The target was the bacterial Peptidase M15.

Target sequence: MQLEHFSLDEFKCKHCGKVLMKEEFLSMLDKARDLADVPFVITSGYRCEKHNRNVGGTPNSSHIKGYAADIATRNSADRFKIVFGLIMAGFRRIGIGEDFVHVDNDPEKPSGVVWTYYKKKK

Starting nanobody, numbered sequentially along the chain: QVQLVESGGGSVQAGGSLRLSCAASGSTSSIFAMGWFRQAPGKEREGVAALIVLTGVAYYANSVKGRFTVSLDNAKNTVYLQMNSLKPEDTALYYCAADEIGGFFPLYPESYKYWGQGTQVTVSA

Here is the predicted structure of the unmutated complex.
């Protein structure tokens, strides 16, 4: 597996150190990075089940399956370029956080969606 | 429903060129991606080239980069595969594939719902 913009180590689980990423997902992410033309700082890639629980992920998290990555965003301009690259590459599932973008290509989840992680006001 | 019809296959000497065509018909406005796959005798079907219909972004297998070009004519709902500098290793049955919506990996055959019947490409040494 050759990636132009990433090393596999960037996607390792912070708890167990394994990198159980789907090659197909990484290939698309590499294309998205090229199209976005800004660095993608990976803050989360593969998560083992224990790590996923520890960070509050759901049991069916795409990170456990190796279909997902979280990309740090430092400002709105970087967010725009990252989202642009992801959409252009054909990603169909994008989650927007305050300081990151989640992307996955999980075939078991609804396609063609962009969602937010913002908390609702009470 | 989407139907796919390939054409343009044939025999050619090494170093030669061929252009494959795949015409899509039916519910074509819902097509998200189209791609070319190939299967040589005794081998598994593999992705060759694919593109995202809306954006025109293309993906290529490493073995064909720089030699093959995938393109789309939206007006005719037709995808092309221009194959240059052909090698005997390119000999295979070439399939056109399309997918509407769902989990998607451009060069992964399991991502595609619709398939053509295939067209043979034979490259002599």
């Amino acid at each position: 597996m050759q990636l132009e913009h990433f090393s596999l180590d960037e996607f390792k689980c912070k708890h167990c150190g394994k990198v159980l990423m789907k090659e197909e997902f990484l290939s698309m992410l590499d294309k998205a990075r090229d199209l976005a033309d800004v660095p993608f700082v990976i803050t989360s890639g593969y998560r083992c089940e224990k790590h996923n629980r520890n960070v509050g992920g759901t049991p069916n998290s795409s990170h456990i399956k190796g279909y997902a990555a979280d990309i740090a965003t430092r400002n709105s301009a970087d967010r725009f370029k990252i989202v642009f690259g992801l959409i252009m590459a054909g990603f169909r599932r994008i989650g927007i956080g305050e300081d990151f973008v989640h992307v996955d290509n999980d075939p078991e989840k609804p396609s063609g969606v962009v969602w937010t992680y913002y908390k609702k006001k009470k | 429903q989407v139907q796919l019809v390939e054409s343009g296959g044939g025999s050619v000497q090494a170093g030669g060129s061929l252009r494959l065509s795949c015409a899509a018909s039916g519910s074509t406005s819902s097509i998200f991606a189209m791609g070319w796959f190939r299967q040589a005798p005794g081998k598994e079907r593999e992705g060759v080239a694919a593109l995202i219909v809306l954006t025109g972004v293309a993906y290529y297998a490493n073995s064909v980069k720089g030699r093959f070009t995938v393109s789309l004519d939206n007006a005719k709902n037709t995808v092309y595969l221009q194959m240059n500098s052909l090698k005997p290793e390119d000999t295979a049955l070439y399939y056109c594939a399309a997918d509407e919506i769902g989990g998607f990996f451009p060069l992964y055959p399991e991502s595609y719902k619709y398939w053509g019947q295939g067209t043979q490409v034979t490259v002599s040494a």

All structures and binding changes here were computed by a model that evaluated predicted interfaces; none was measured.

Mutant 1, V57->A/I101->S/F104->T, gave a large predicted loss against the starting design, the first incumbent. V57 in CDR2 had rested on target K31 and L35. In CDR3, I101 had grazed target R92 and S111, and the F104 backbone had hydrogen-bonded to target N105. The mutant could not be placed reliably. Shrinking three hydrophobic side chains may have removed too much packing surface.

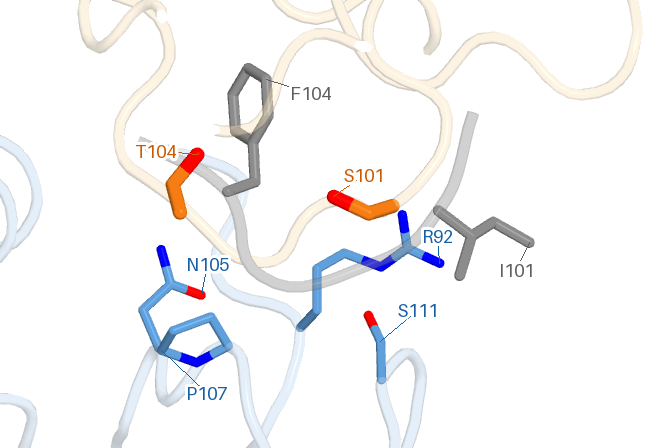
F104->T and I101->S overlaid on the incumbent's pose, with old side chains gray, new ones orange and target R92, N105, P107 and S111 blue. Here and below, any dashes link polar atoms that lie close in one sampled model; a bond that most other predictions lack is treated as absent in the text.

With G102->D/F104->L/F105->L, all in CDR3, predicted binding was greatly reduced. The backbones of G102 and F104 had bonded to target S111 and N105, respectively, while F105 lay against target E24, F25 and Y67. No dependable binding mode emerged, perhaps because the loop needed its rings, its flexible glycine or both.

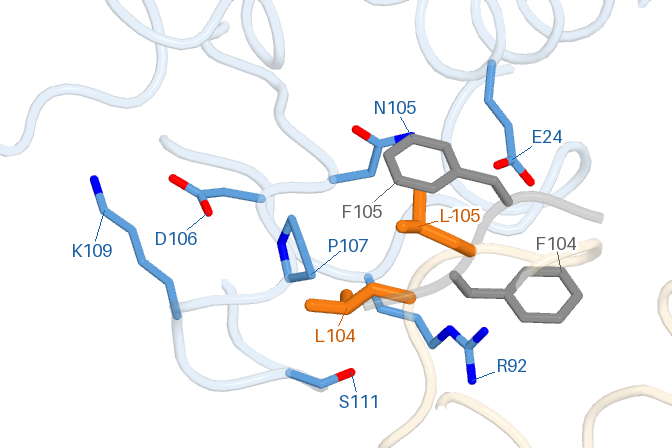
F104->L and F105->L, with target residues including E24, R92, N105 and P107.

I52->W/V57->G/I101->W was predicted to be severely damaging. I52 in CDR2 had sat on target G90, V57 had covered target K31 and L35, and I101 had made only marginal contact. The new placement was uncertain, so crowding by the tryptophans could not be distinguished from loss of the valine's packing.

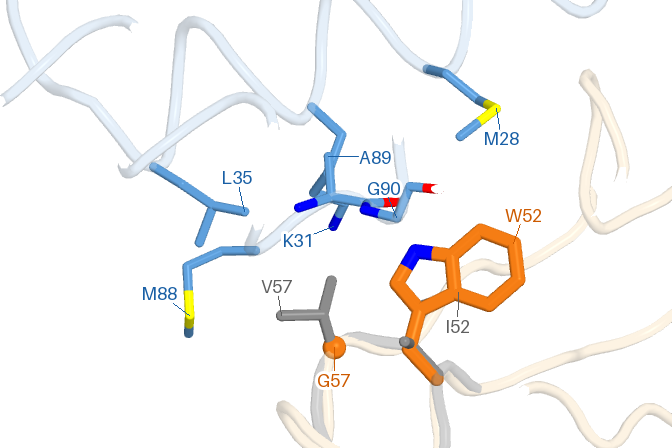
I52->W and V57->G overlaid on the incumbent's pose, near target K31, L35, M88 and G90.

The single CDR2 edit Y59->H produced a large predicted loss. Y59 had leaned on target M28 and K31 and hydrogen-bonded to the backbone of target A89. With histidine, no convincing complex formed. Its smaller, more polar ring probably could not both cover those helical side chains and reach the backbone.

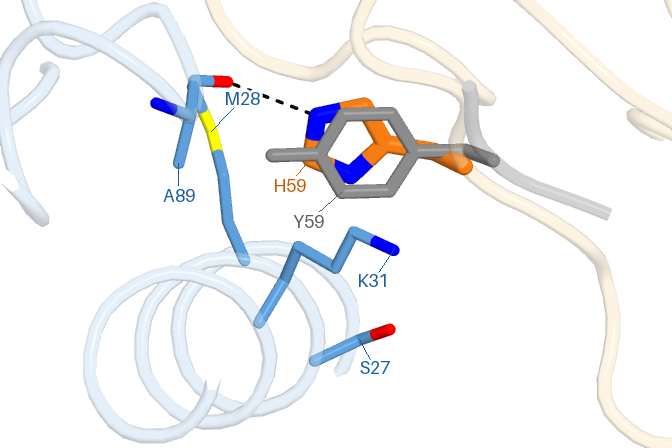
Y59->H beside target S27, M28, K31 and A89.

In mutant 5, I52->F/Y59->W/Y108->G, the modelled interface deteriorated. F52 touched target A89 as well as G90, while G108 gave up a faint contact with target E24. W59 preserved the packing against target M28 and K31 but lacked the bond to A89. That again suggested a role for the tyrosine hydroxyl, although the other edits could have contributed.

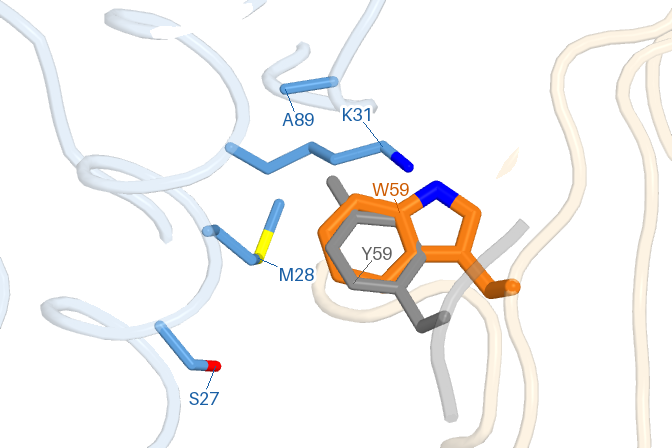
Y59->W beside target S27, M28, K31 and A89.

F105->Y brought a predicted gain and became the incumbent. Phenylalanine had contacted target E24, F25 and Y67, whereas tyrosine lay along the target helix at E24, S27 and M28. A ring with a polar tip may have suited this partly polar surface better. The gain came despite the loss of the backbone bond from binder F104 to target N105.

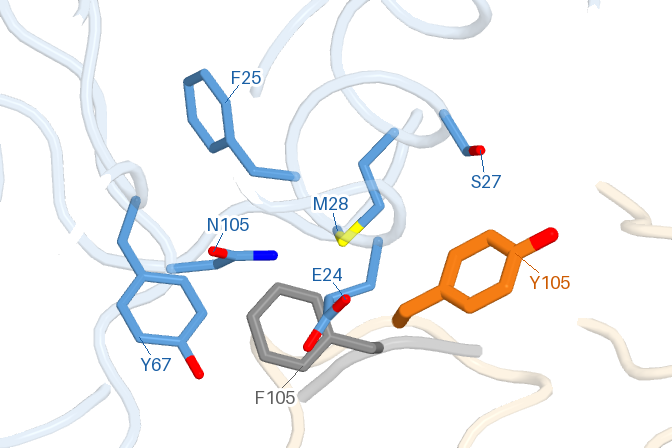
F105->Y among target E24, F25, S27, M28 and Y67.

Adding G103->Y to the new incumbent reduced predicted binding. G103 had formed a backbone-to-backbone hydrogen bond with target G90. The tyrosine instead met target P107 and S111 and bonded to the backbone of target K109, while binder Y108 settled against target E24. These additions apparently did not repay the loss of the close backbone approach that glycine allowed.

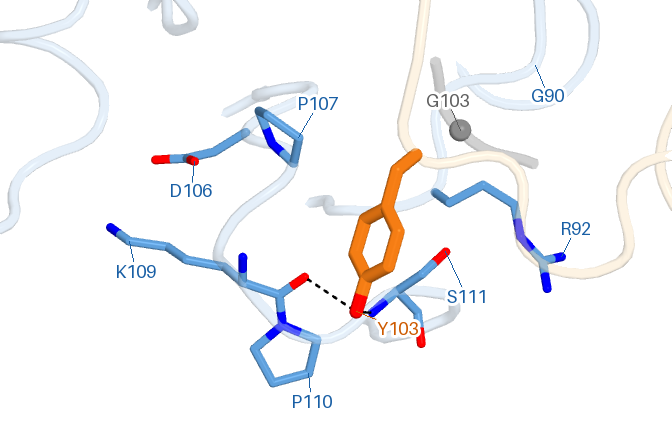
G103->Y, with target residues including G90, P107, K109 and S111.

A58->T was predicted to be tolerated, with binding about unchanged, and the incumbent stayed. Both residues bonded to target K31 through their backbone, which probably explained why the side chain mattered little. Binder I52 lost its contact with target G90 at no evident net cost.

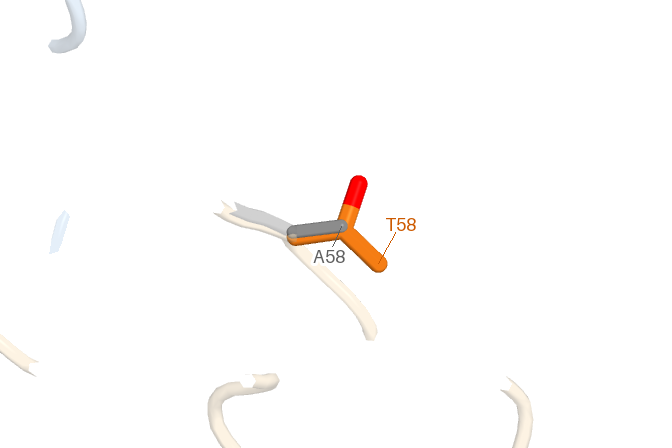
A58->T, with no target residue close enough to be drawn.

Mutant 9 combined I101->V/F104->L/Y105->M and showed a predicted loss. V101 kept the incumbent's backbone bond to target R92 and added one to S111. L104 still touched target P107 and regained the bond to target N105. M105, however, retained only target E24, leaving S27 and M28. Thinner coverage of that helix was a plausible cause, though no edit was isolated.

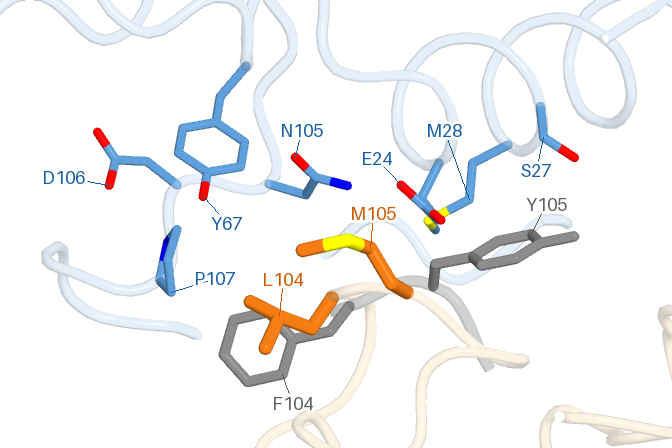
Y105->M and F104->L near target E24, S27, M28, N105 and P107.

With T55->S/Y108->S/K113->D, predicted binding improved, and all three edits were carried forward. Like threonine, S55 touched target M88 and hydrogen-bonded to its backbone. S108 dropped a glancing contact with target E24, position 113 had no stable partner before or after, and binder V57 lost a contact it had acquired with target M88. The contacts did not explain the gain or single out an edit.

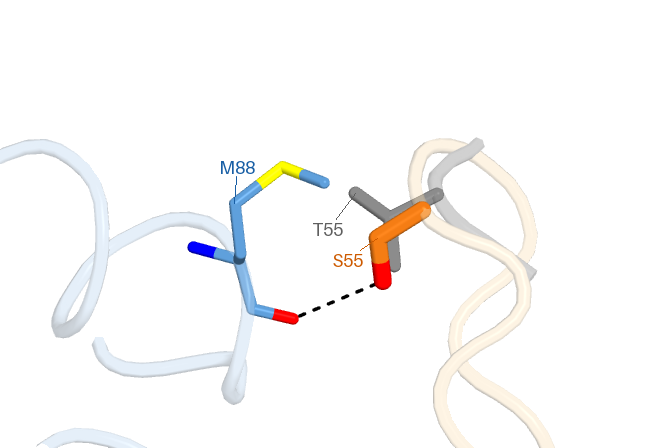
T55->S beside target M88.

The charge reversal E110->K in CDR3 was predicted to be advantageous and joined the incumbent. Neither residue contacted the target consistently, but binder V57 recovered its packing against target M88. The effect was presumably indirect, through loop conformation or overall charge.

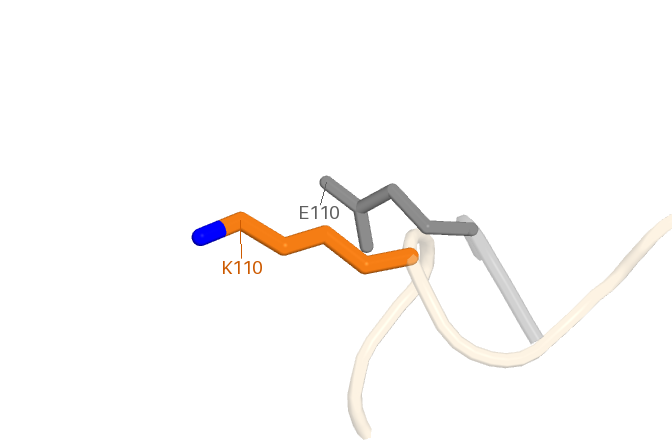
E110->K, with no target residue close enough to be drawn.

After I101->N, the modelled interface deteriorated sharply. The I101 backbone had bonded to target R92 and S111, which asparagine only brushed. Binder F104 also left target E24 and Y67, and binder L54 replaced V57 against target M88. The hydrophobic, beta-branched isoleucine may have held CDR3 in shape, consistent with valine having supported both bonds earlier.

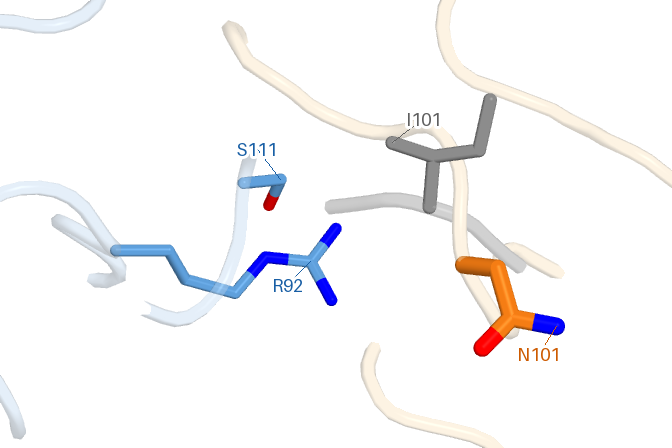
I101->N near target R92 and S111.

Mutant 13, F104->G, led to a predicted loss. In the incumbent, F104 had nestled among target E24, Y67, N105 and P107. Glycine merely skimmed target M28, and binder I101 lost its backbone bond to target R92. The ring appeared both to fill this site and to steady the neighbouring backbone.

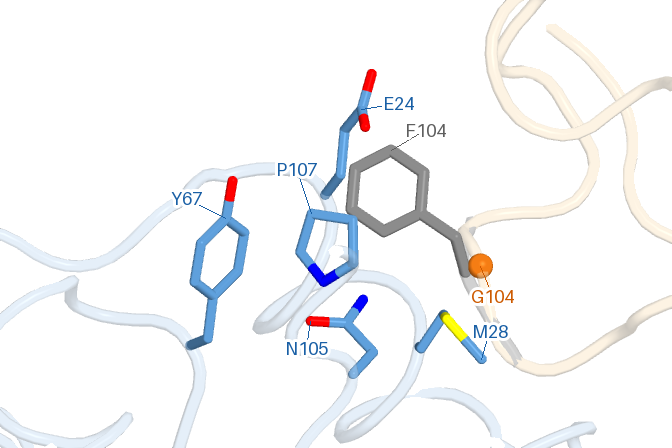
F104->G among target E24, M28, Y67, N105 and P107.

G102->L was predicted to be damaging. Glycine's backbone bond to target S111 gave way to slight contact with R92 and S111. Binder D99 gained a salt bridge to target R92, but I101 lost its bond to that arginine and V57 slipped off target M88. A bulky side chain probably kept the loop from lying close to the target.

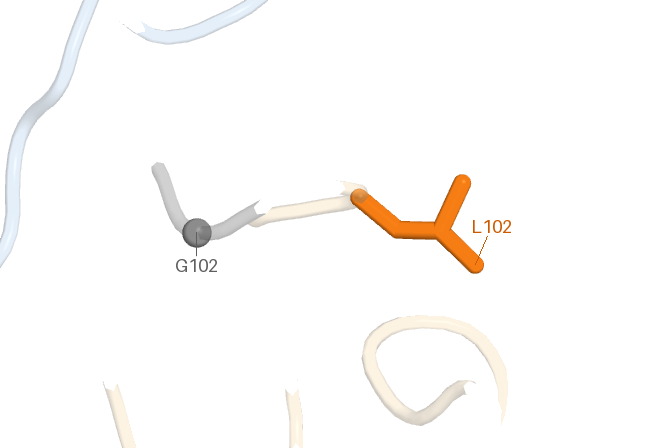
G102->L with the old binder overlaid on the new pose and no target residue close enough to be drawn.

For S55->H/Y59->D/G102->L, predicted binding was greatly reduced. The replaced residues had hydrogen-bonded to target M88, A89 and S111, respectively, and the mutant had no trustworthy placement. G102->L had already been unfavorable alone, and aspartate was unlikely to replace tyrosine's packing against target K31 and A89. Histidine's share remained unknown.

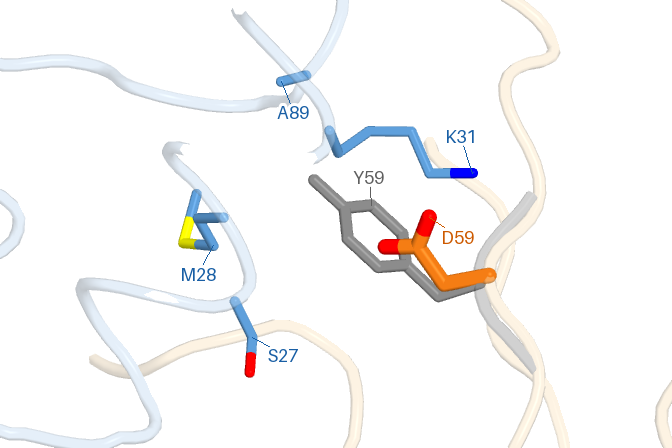
Y59->D overlaid on the incumbent's pose, beside target S27, M28, K31 and A89.

F32->Q/I52->Y/Y105->R resulted in a large predicted loss. F32 in CDR1 had covered target G90 and R92, I52 had also met G90, and Y105 had lined target E24, S27 and M28. The new complex was too uncertain to interpret, but disturbing two packing patches together may have been too much.

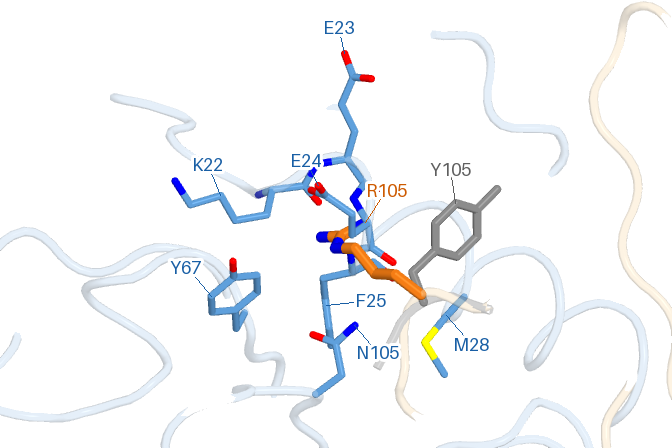
Y105->R overlaid on the incumbent's pose, near target E24, F25, M28 and Y67.

The best design overall was mutant 11, carrying T55->S/F105->Y/Y108->S/E110->K/K113->D. Its predicted binding was greatly improved over the start, and its interface was modelled with confidence.

Final sequence: QVQLVESGGGSVQAGGSLRLSCAASGSTSSIFAMGWFRQAPGKEREGVAALIVLSGVAYYANSVKGRFTVSLDNAKNTVYLQMNSLKPEDTALYYCAADEIGGFYPLSPKSYDYWGQGTQVTVSA

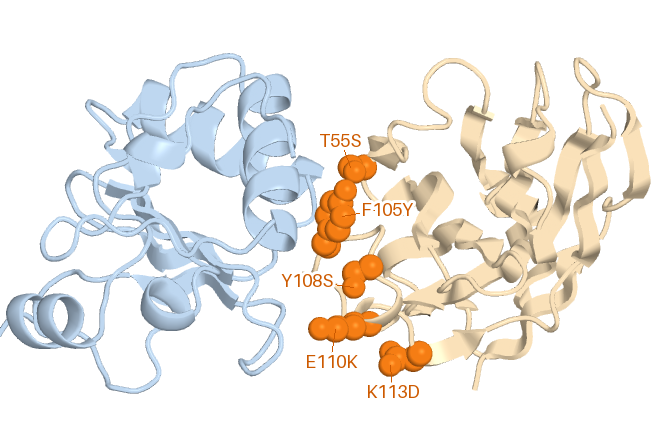
The final complex, with the target pale blue, the binder pale orange and side chains that differ from the start as orange spheres.

The predictions favored a binder that laid aromatic rings against the target's helices and nearby loops. Tyrosine did best at 59, packing against target K31 and bonding to the A89 backbone, and at 105, along target E24, S27 and M28. Phenylalanine suited 104, among target E24, Y67, N105 and P107. Binder F32, I52 and V57 supplied hydrophobic packing and S55 a small polar contact with target M88, though none was edited alone. Position 58 worked through its backbone and accepted alanine or threonine.

Against target G90, R92 and S111, the predictions favored a closely fitting CDR3 backbone, with isoleucine at 101 and glycines at 102 and 103. Outside the contact surface, they preferred K110, while S108 and D113 were supported only together with S55. Edits to avoid, by these predictions, were bulk at the two glycines, a polar residue such as asparagine at 101, replacement of Y59 and removal of the CDR3 rings at 104 and 105.